User: The target is the intein N-terminal splicing region from Butyrivibrio.

Target sequence: MGLNMENDDVEVKSTENKKKPTKKTKEMLEENANKIEELRQEQDSLSAVLMDLDNEENALGEKSALNMSVTHKKFGEGTVIKQDGKYIEVKFADVVKKFVLPGCIADKFLEVADNDTFEYYVKSNEIHKKRMNTELKIKSATFAIQRHEDAIEKLNAKFK

Starting minibinder sequence: MKSKEEIKKEIKERGKKLIKILKSDDILTEEDLEKIKKEIKFFIKLAPKLVIKSKDPKILKYYKEPLNLKGLSVSELALIVEFFTQELLYLLK

Predicted starting complex, target first:
Amino acid sequence: MGLNMENDDVEVKSTENKKKPTKKTKEMLEENANKIEELRQEQDSLSAVLMDLDNEENALGEKSALNMSVTHKKFGEGTVIKQDGKYIEVKFADVVKKFVLPGCIADKFLEVADNDTFEYYVKSNEIHKKRMNTELKIKSATFAIQRHEDAIEKLNAKFK
Amino acid sequence: MKSKEEIKKEIKERGKKLIKILKSDDILTEEDLEKIKKEIKFFIKLAPKLVIKSKDPKILKYYKEPLNLKGLSVSELALIVEFFTQELLYLLK
């Protein structure tokens, strides 16, 4: 019925025979498909950034926090008495409190006197922030792809 | 029933409140941070429900733990709050 076609195009189509998309609808479908391809390329580029961040973190190396002396604004002087990965337990005068590296030092919940140790945790925290930002950009691209896929689905549904 | 503009305003206000708390000098312990994480979890769960009045069920995909908040720093949590605020406002355009 939509007889506004001219050519053939491309019949590629073709097979949804009772109705054919208008030229404007075909342009909208292509525009959405092109945006999806752009977004997938962006996701690939961002995934490469994640791999680079993994390499930076590996090159930074590991640092044990066990037996590290720290100072807390509320609890005073303390010592790290246990470490399980990034989770540490710090013994203060009356209490043991749990903290999470590197943020607990980089965000200054715990102060350390050794500047090289502080700088290590600041660098580690920056890598973690960049990773989170990159992962969120990948997720934003995934969400945008889903919106374009929904638009394609709705455009195609008009012809069934 | 809330209008689309009321929902946008509520999402903006909740997001701004959480960012202000995260940047405050009042976060001293992991216990303080865990309280804020609970509020961020409510925001993540609540904001899709507020948007779903538009009847777009694909938003529910973000309900299944799209992001793990355990072990995240103040800075990372702020990035998450900003992300969800902006994505949800975009969906309400």

Model: All structures and outcomes discussed here are computed predictions, plausible but not verified by measurement.

User: What does P48K/L72N/A78L do to the binder?

Model: Binder Leu72, in a loop, rests against target Met132, while Pro48 in helix 2 and Ala78 in helix 4 have no lasting target contact. The variant greatly underperforms the starting baseline in silico. Asn72 only grazes Met132, the other new residues stay off the target, and contacts with target His72, Phe75 and Val100 are lost, despite gains elsewhere. Weaker hydrophobic packing may contribute, but the substitutions are not tested separately.

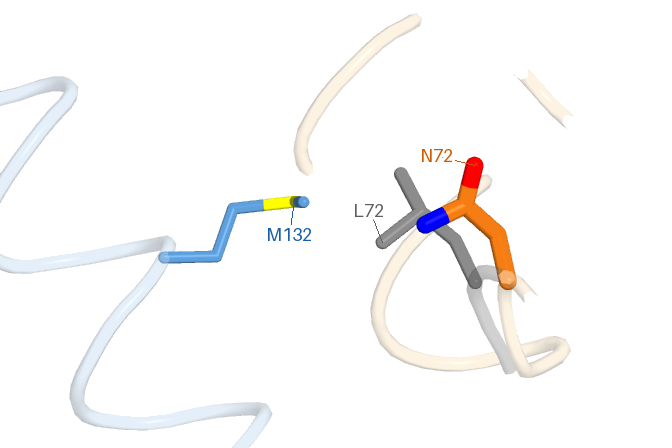
L72N beside target Met132, with the old side chain gray, the new one orange and target residues blue. Throughout, dashed lines are the polar contacts of just the one model drawn; the description keeps to bonds found in a majority of the models.

User: How about S75Y?

Model: Binder Ser75, in helix 4, lies against target Lys129. Tyrosine here is predicted to be very harmful. The binder has no reliable placement, so its new contacts are unknown. The ring may be too bulky for the space that serine occupies.

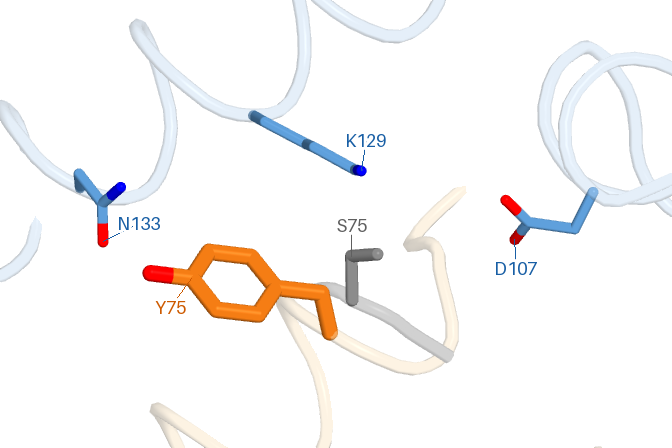
S75Y with target Asp107, Lys129 and Asn133.

User: What happens with Y62K?

Model: Tyr62, in binder helix 3, leans on target Phe143. The substitution is predicted to be harmless but brings no gain, so the baseline stays. Lys62 meets target Gln146 instead, which suggests that an aromatic ring is dispensable at this position.

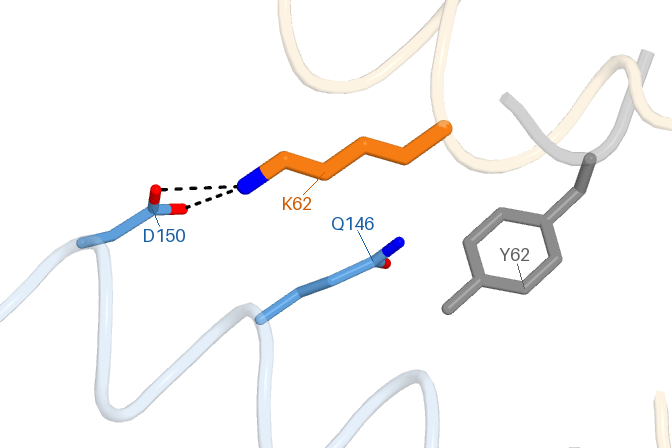
Y62K with target Gln146 and Asp150, the old binder superimposed on the new pose.

User: And I27L?

Model: Binder loop residue Ile27 touches target Phe109. This variant performs about level with the baseline in silico and is not kept. Leu27 also reaches Phe109, plausibly because it is similar in size and hydrophobicity. Binder Glu30 loses its packing with target Val100, and binder Lys58 its salt bridge to target Glu153, at no apparent cost.

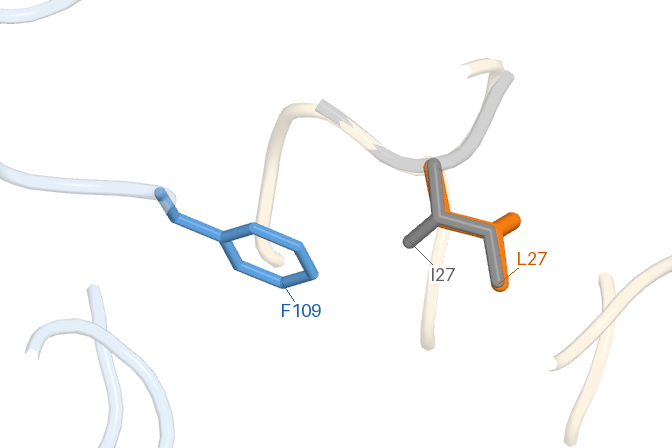
I27L next to target Phe109.

User: What does F83V do?

Model: Phe83, in binder helix 4, nestles among target Leu136, Lys139 and Ser140. The variant underperforms by a wide margin in silico, and no dependable arrangement of the complex emerges. Valine is probably too short to cover this stretch of target helix, and its branched shape is also less suited to a helical backbone.

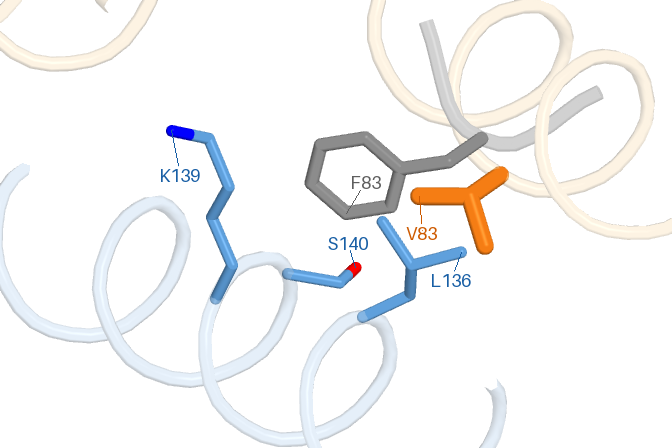
F83V with target Leu136, Lys139 and Ser140.

User: What about S75K, at the binder serine that touches target Lys129?

Model: It is predicted to be harmful. Lys75 finds no stable partner, and the binder shifts, giving up contacts with target His72, Phe75 and Phe109 while forming hydrogen bonds to target Tyr87 and Gln146. Together with the tyrosine result, this suggests that the site prefers a small residue. Repulsion from Lys129 could add to the cost of lysine.

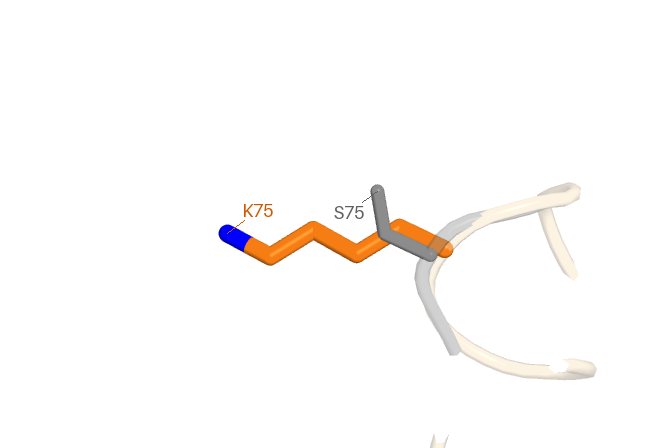
S75K with the old binder superimposed on the new pose and no target residue near enough to draw.

User: How does Y62A fare, at the binder tyrosine beside target Phe143?

Model: It outperforms the baseline in silico and takes its place. Ala62 still touches Phe143, and binder Leu67 now reaches target Lys139. Alanine favors helices, and its small size may let neighboring residues settle closer. That would fit the lack of gain with lysine, which removes the ring but remains long.

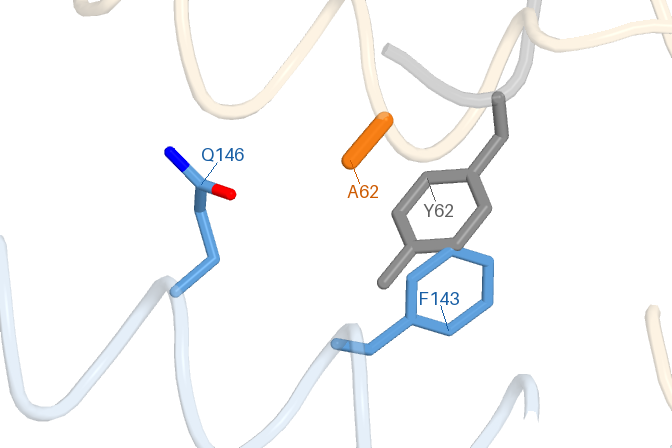
Y62A with target Phe143 and Gln146, the old binder overlaid on the new pose.

User: On that baseline, what does I27M/K58L/G71M do?

Model: Binder Ile27 now only brushes target Phe109, and Lys58 in helix 3 skims target Gln146 and Glu153. Binder loop residue Gly71 makes a backbone hydrogen bond to target Lys86. The combination is predicted to be very harmful, leaving no trustworthy placement of the binder. The loop may need a backbone shape that glycine adopts easily, though any of these substitutions could be responsible.

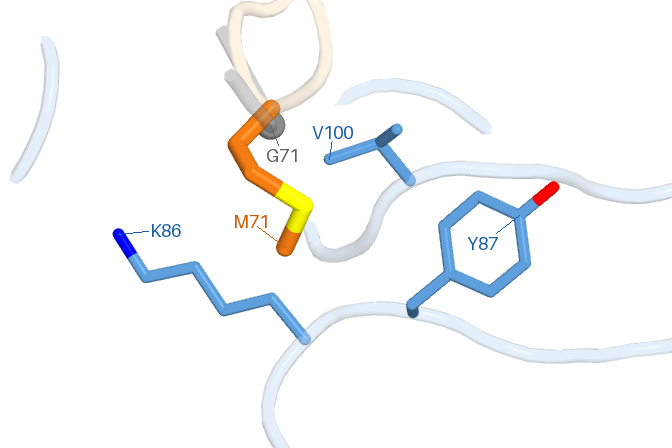
G71M with target Lys86, Tyr87 and Val100.

User: What about L28T/P57K/L79M?

Model: Binder Leu28, in a loop, touches target Lys74 and makes a backbone hydrogen bond to target His72. Pro57 in helix 3 has no persistent target contact, and Leu79 in helix 4 sits against target Met132. The set is predicted to be helpful and becomes the baseline. Thr28 keeps the backbone bond, Lys57 stays clear of the target, and Met79 spans target Met132 and Asn133. Flexible methionine may follow that surface better, but its share of the gain is not isolated.

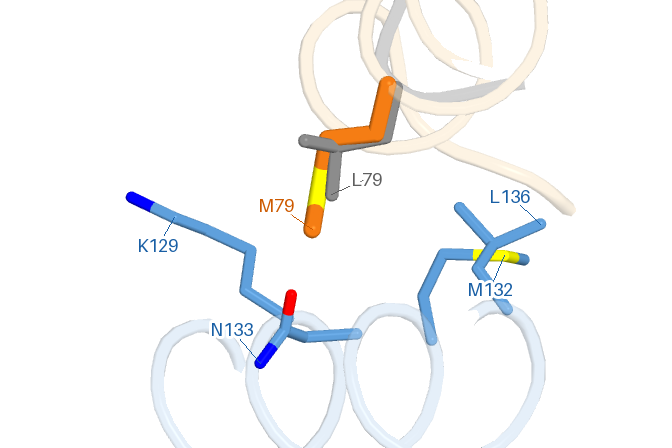
L79M with target Lys129, Met132, Asn133 and Leu136.

User: What is the effect of I59N?

Model: Ile59, in binder helix 3, lies along target Gln146, Arg147 and Asp150. The variant roughly matches the baseline in silico and is not adopted. Asn59 makes only glancing contact with the same residues, so close packing here seems to add little.

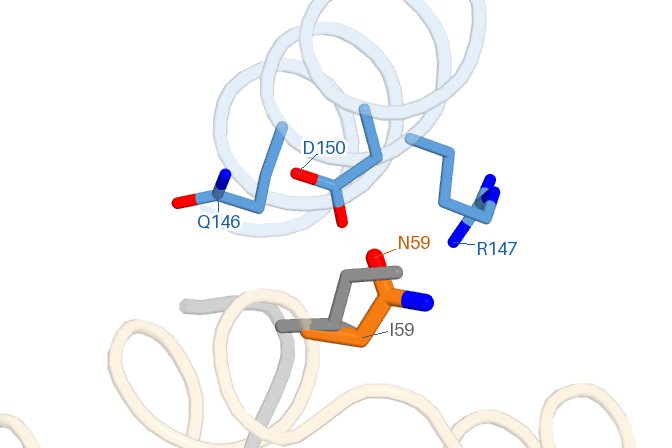
I59N with target Gln146, Arg147 and Asp150.

User: And L33E?

Model: Leu33, in binder helix 2, contacts target Phe109. The substitution is predicted to be harmless, without displacing the baseline. Glu33 just grazes target Val100, while binder Thr28 picks up Phe109 and binder Asp25 forms a salt bridge with target Lys73. These gains may offset the missing leucine.

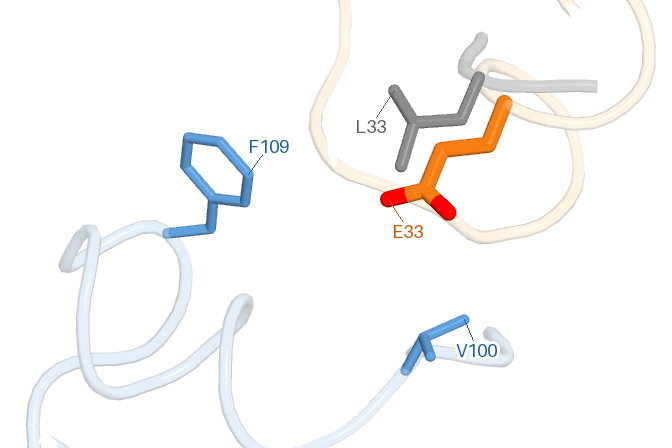
L33E with target Val100 and Phe109.

User: How does K70E compare?

Model: Binder loop residue Lys70 rests on target Tyr87. The variant outperforms in silico and is carried forward as the baseline. Glu70 hydrogen-bonds to Tyr87, and a carboxylate is a good acceptor for a tyrosine hydroxyl, which may explain the gain. Other contacts rearrange too: binder Thr28 gains target Phe109, binder Thr29 moves from target Phe75 to Lys97, and binder Ala62 leaves target Phe143.

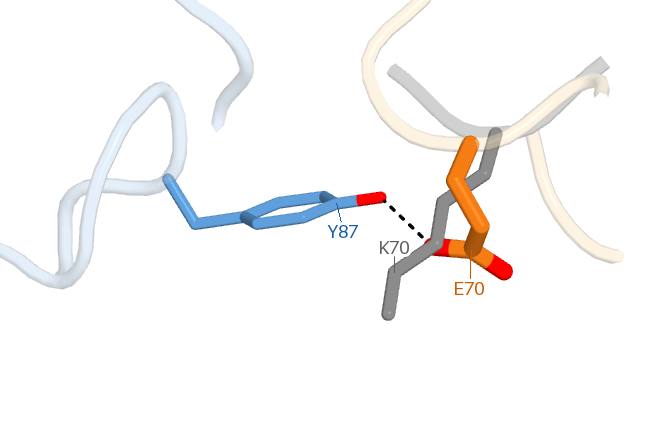
K70E beside target Tyr87.

User: What happens with E87R?

Model: Glu87, in binder helix 4, hydrogen-bonds to target Ser140 and fits against both it and Phe143. Reversing the charge is predicted to be very harmful. Arg87 retains the Phe143 contact but loses the hydrogen bond and brings positive charge close to target Arg147. Repulsion and the missing bond probably both contribute.

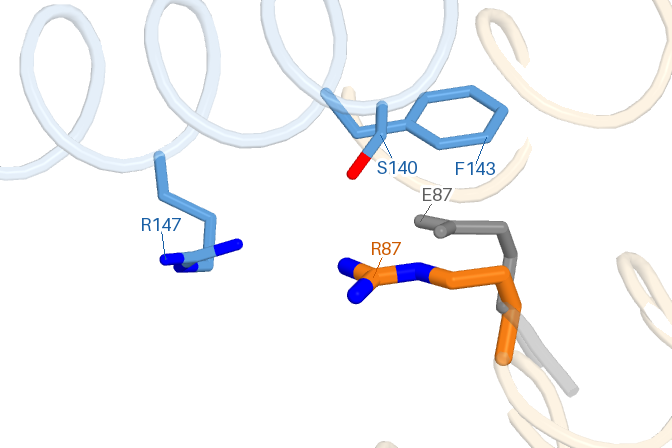
E87R with target Ser140, Phe143 and Arg147.

User: What about Y63F?

Model: Tyr63, in binder helix 3, sits against target Phe143 and hydrogen-bonds to target Arg147. This variant underperforms the baseline in silico. Phe63 preserves the ring contact but has no hydroxyl for Arg147, and the salt bridge from binder Asp56 to target Lys154 also disappears. The hydroxyl therefore appears useful beyond what the ring provides.

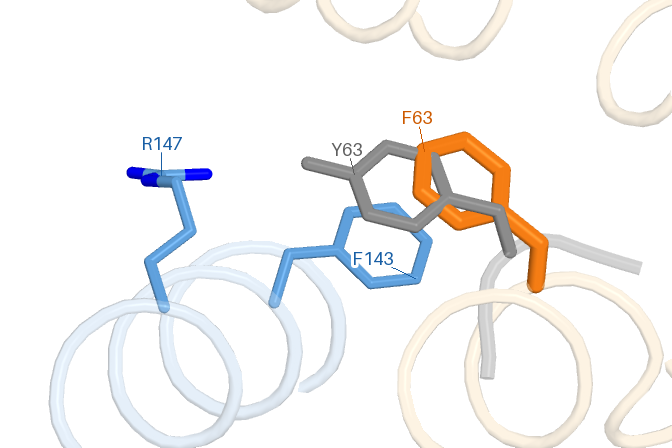
Y63F with target Phe143 and Arg147.

User: What does K37V change?

Model: Lys37, in binder helix 2, has only marginal contact with target Tyr87. Valine is predicted to be harmless, and the baseline is unchanged. Val37 has no consistent target partner, while binder Leu33 gains contact with target Val100. The position seems peripheral to the interface.

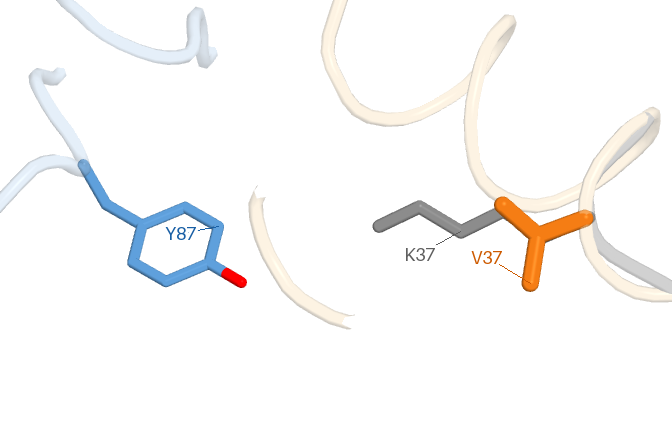
K37V near target Tyr87.

User: How about K58E/I59L/E65D?

Model: Binder Lys58 touches target Gln146, binder Ile59 meets target Gln146, Arg147 and Asp150, and binder loop residue Glu65 skims target Lys139. In silico the variant is about even with the baseline, which stays. Glu58 only brushes Gln146 and Asp150, Leu59 keeps Gln146 and Arg147, and Asp65 makes a backbone hydrogen bond to Lys139. Small gains and losses may cancel.

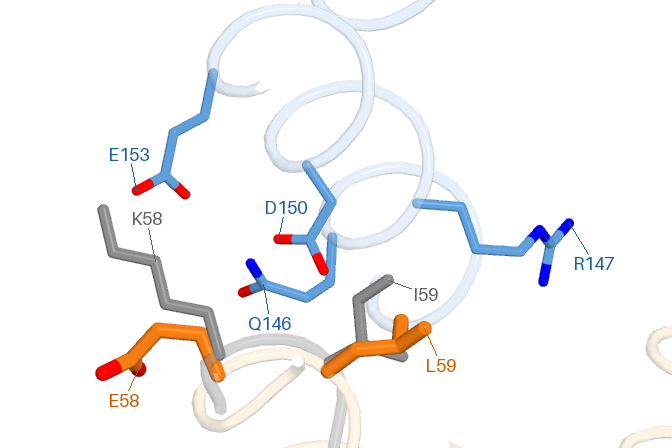
I59L and K58E with target Gln146, Arg147, Asp150 and Glu153.

User: And G71Y/M79Y/I80L?

Model: In this baseline, binder Gly71 makes a backbone hydrogen bond to target Tyr87. In helix 4, Met79 covers target Lys129, Met132 and Asn133, and Ile80 touches target Met132 and Leu136. The variant underperforms heavily in silico. Tyr71 lies against target Lys86, Tyr87 and Val100, Tyr79 meets Met132, Asn133 and Leu136, and Leu80 keeps only Leu136. Despite new hydrogen bonds elsewhere, salt bridges to target Lys97 and Lys154 vanish. The added rings may distort the fit. Both variants that replace Gly71 fare much worse, though neither isolates it.

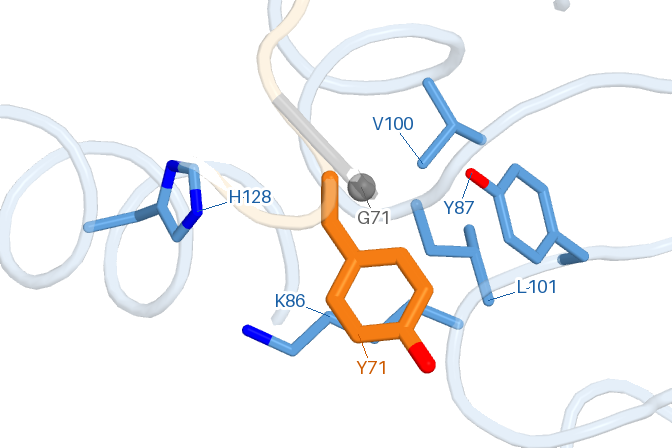
G71Y with target Lys86, Tyr87, Val100, Leu101 and His128.

User: Which design comes out best overall?

Model: The one carrying L28T/P57K/Y62A/K70E/L79M. It far outperforms the starting design in silico, and its interface is predicted with confidence.

Final sequence: MKSKEEIKKEIKERGKKLIKILKSDDITTEEDLEKIKKEIKFFIKLAPKLVIKSKDKKILKAYKEPLNLEGLSVSELAMIVEFFTQELLYLLK

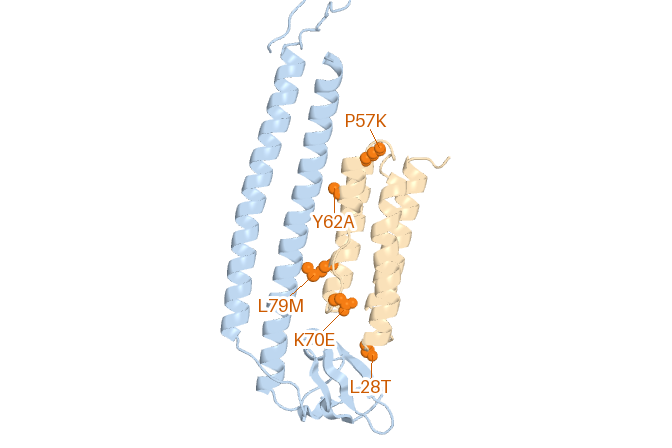
The whole final complex, with the target pale blue, the binder pale orange and side chains that differ from the start as orange spheres.

User: What does this target want from a binder?

Model: The predictions favor a largely hydrophobic face on binder helix 4, with Met79, Ile80, Phe83 and Phe84 covering the target helix from Met132 through Leu136 to Phe143. Position 83 appears to need a large side chain, and position 75 a small one. Alanine is preferred at binder position 62.

Around that core, they favor specific polar partners: binder Glu87 for target Ser140, the hydroxyl of binder Tyr63 for target Arg147, and binder Glu70 for target Tyr87. Binder Thr28 through Glu31 hold a further patch around target His72 and the strand from Lys97 to Val100. Binder positions 27, 33, 37 and 59 tolerate the single substitutions tried, without benefit.

The predictions argue against bulk at binder position 75, shrinking Phe83, positive charge at 87 and removing the Tyr63 hydroxyl. More tentatively, since the evidence comes from combined substitutions, they favor keeping Gly71 and Leu72 in the loop before helix 4.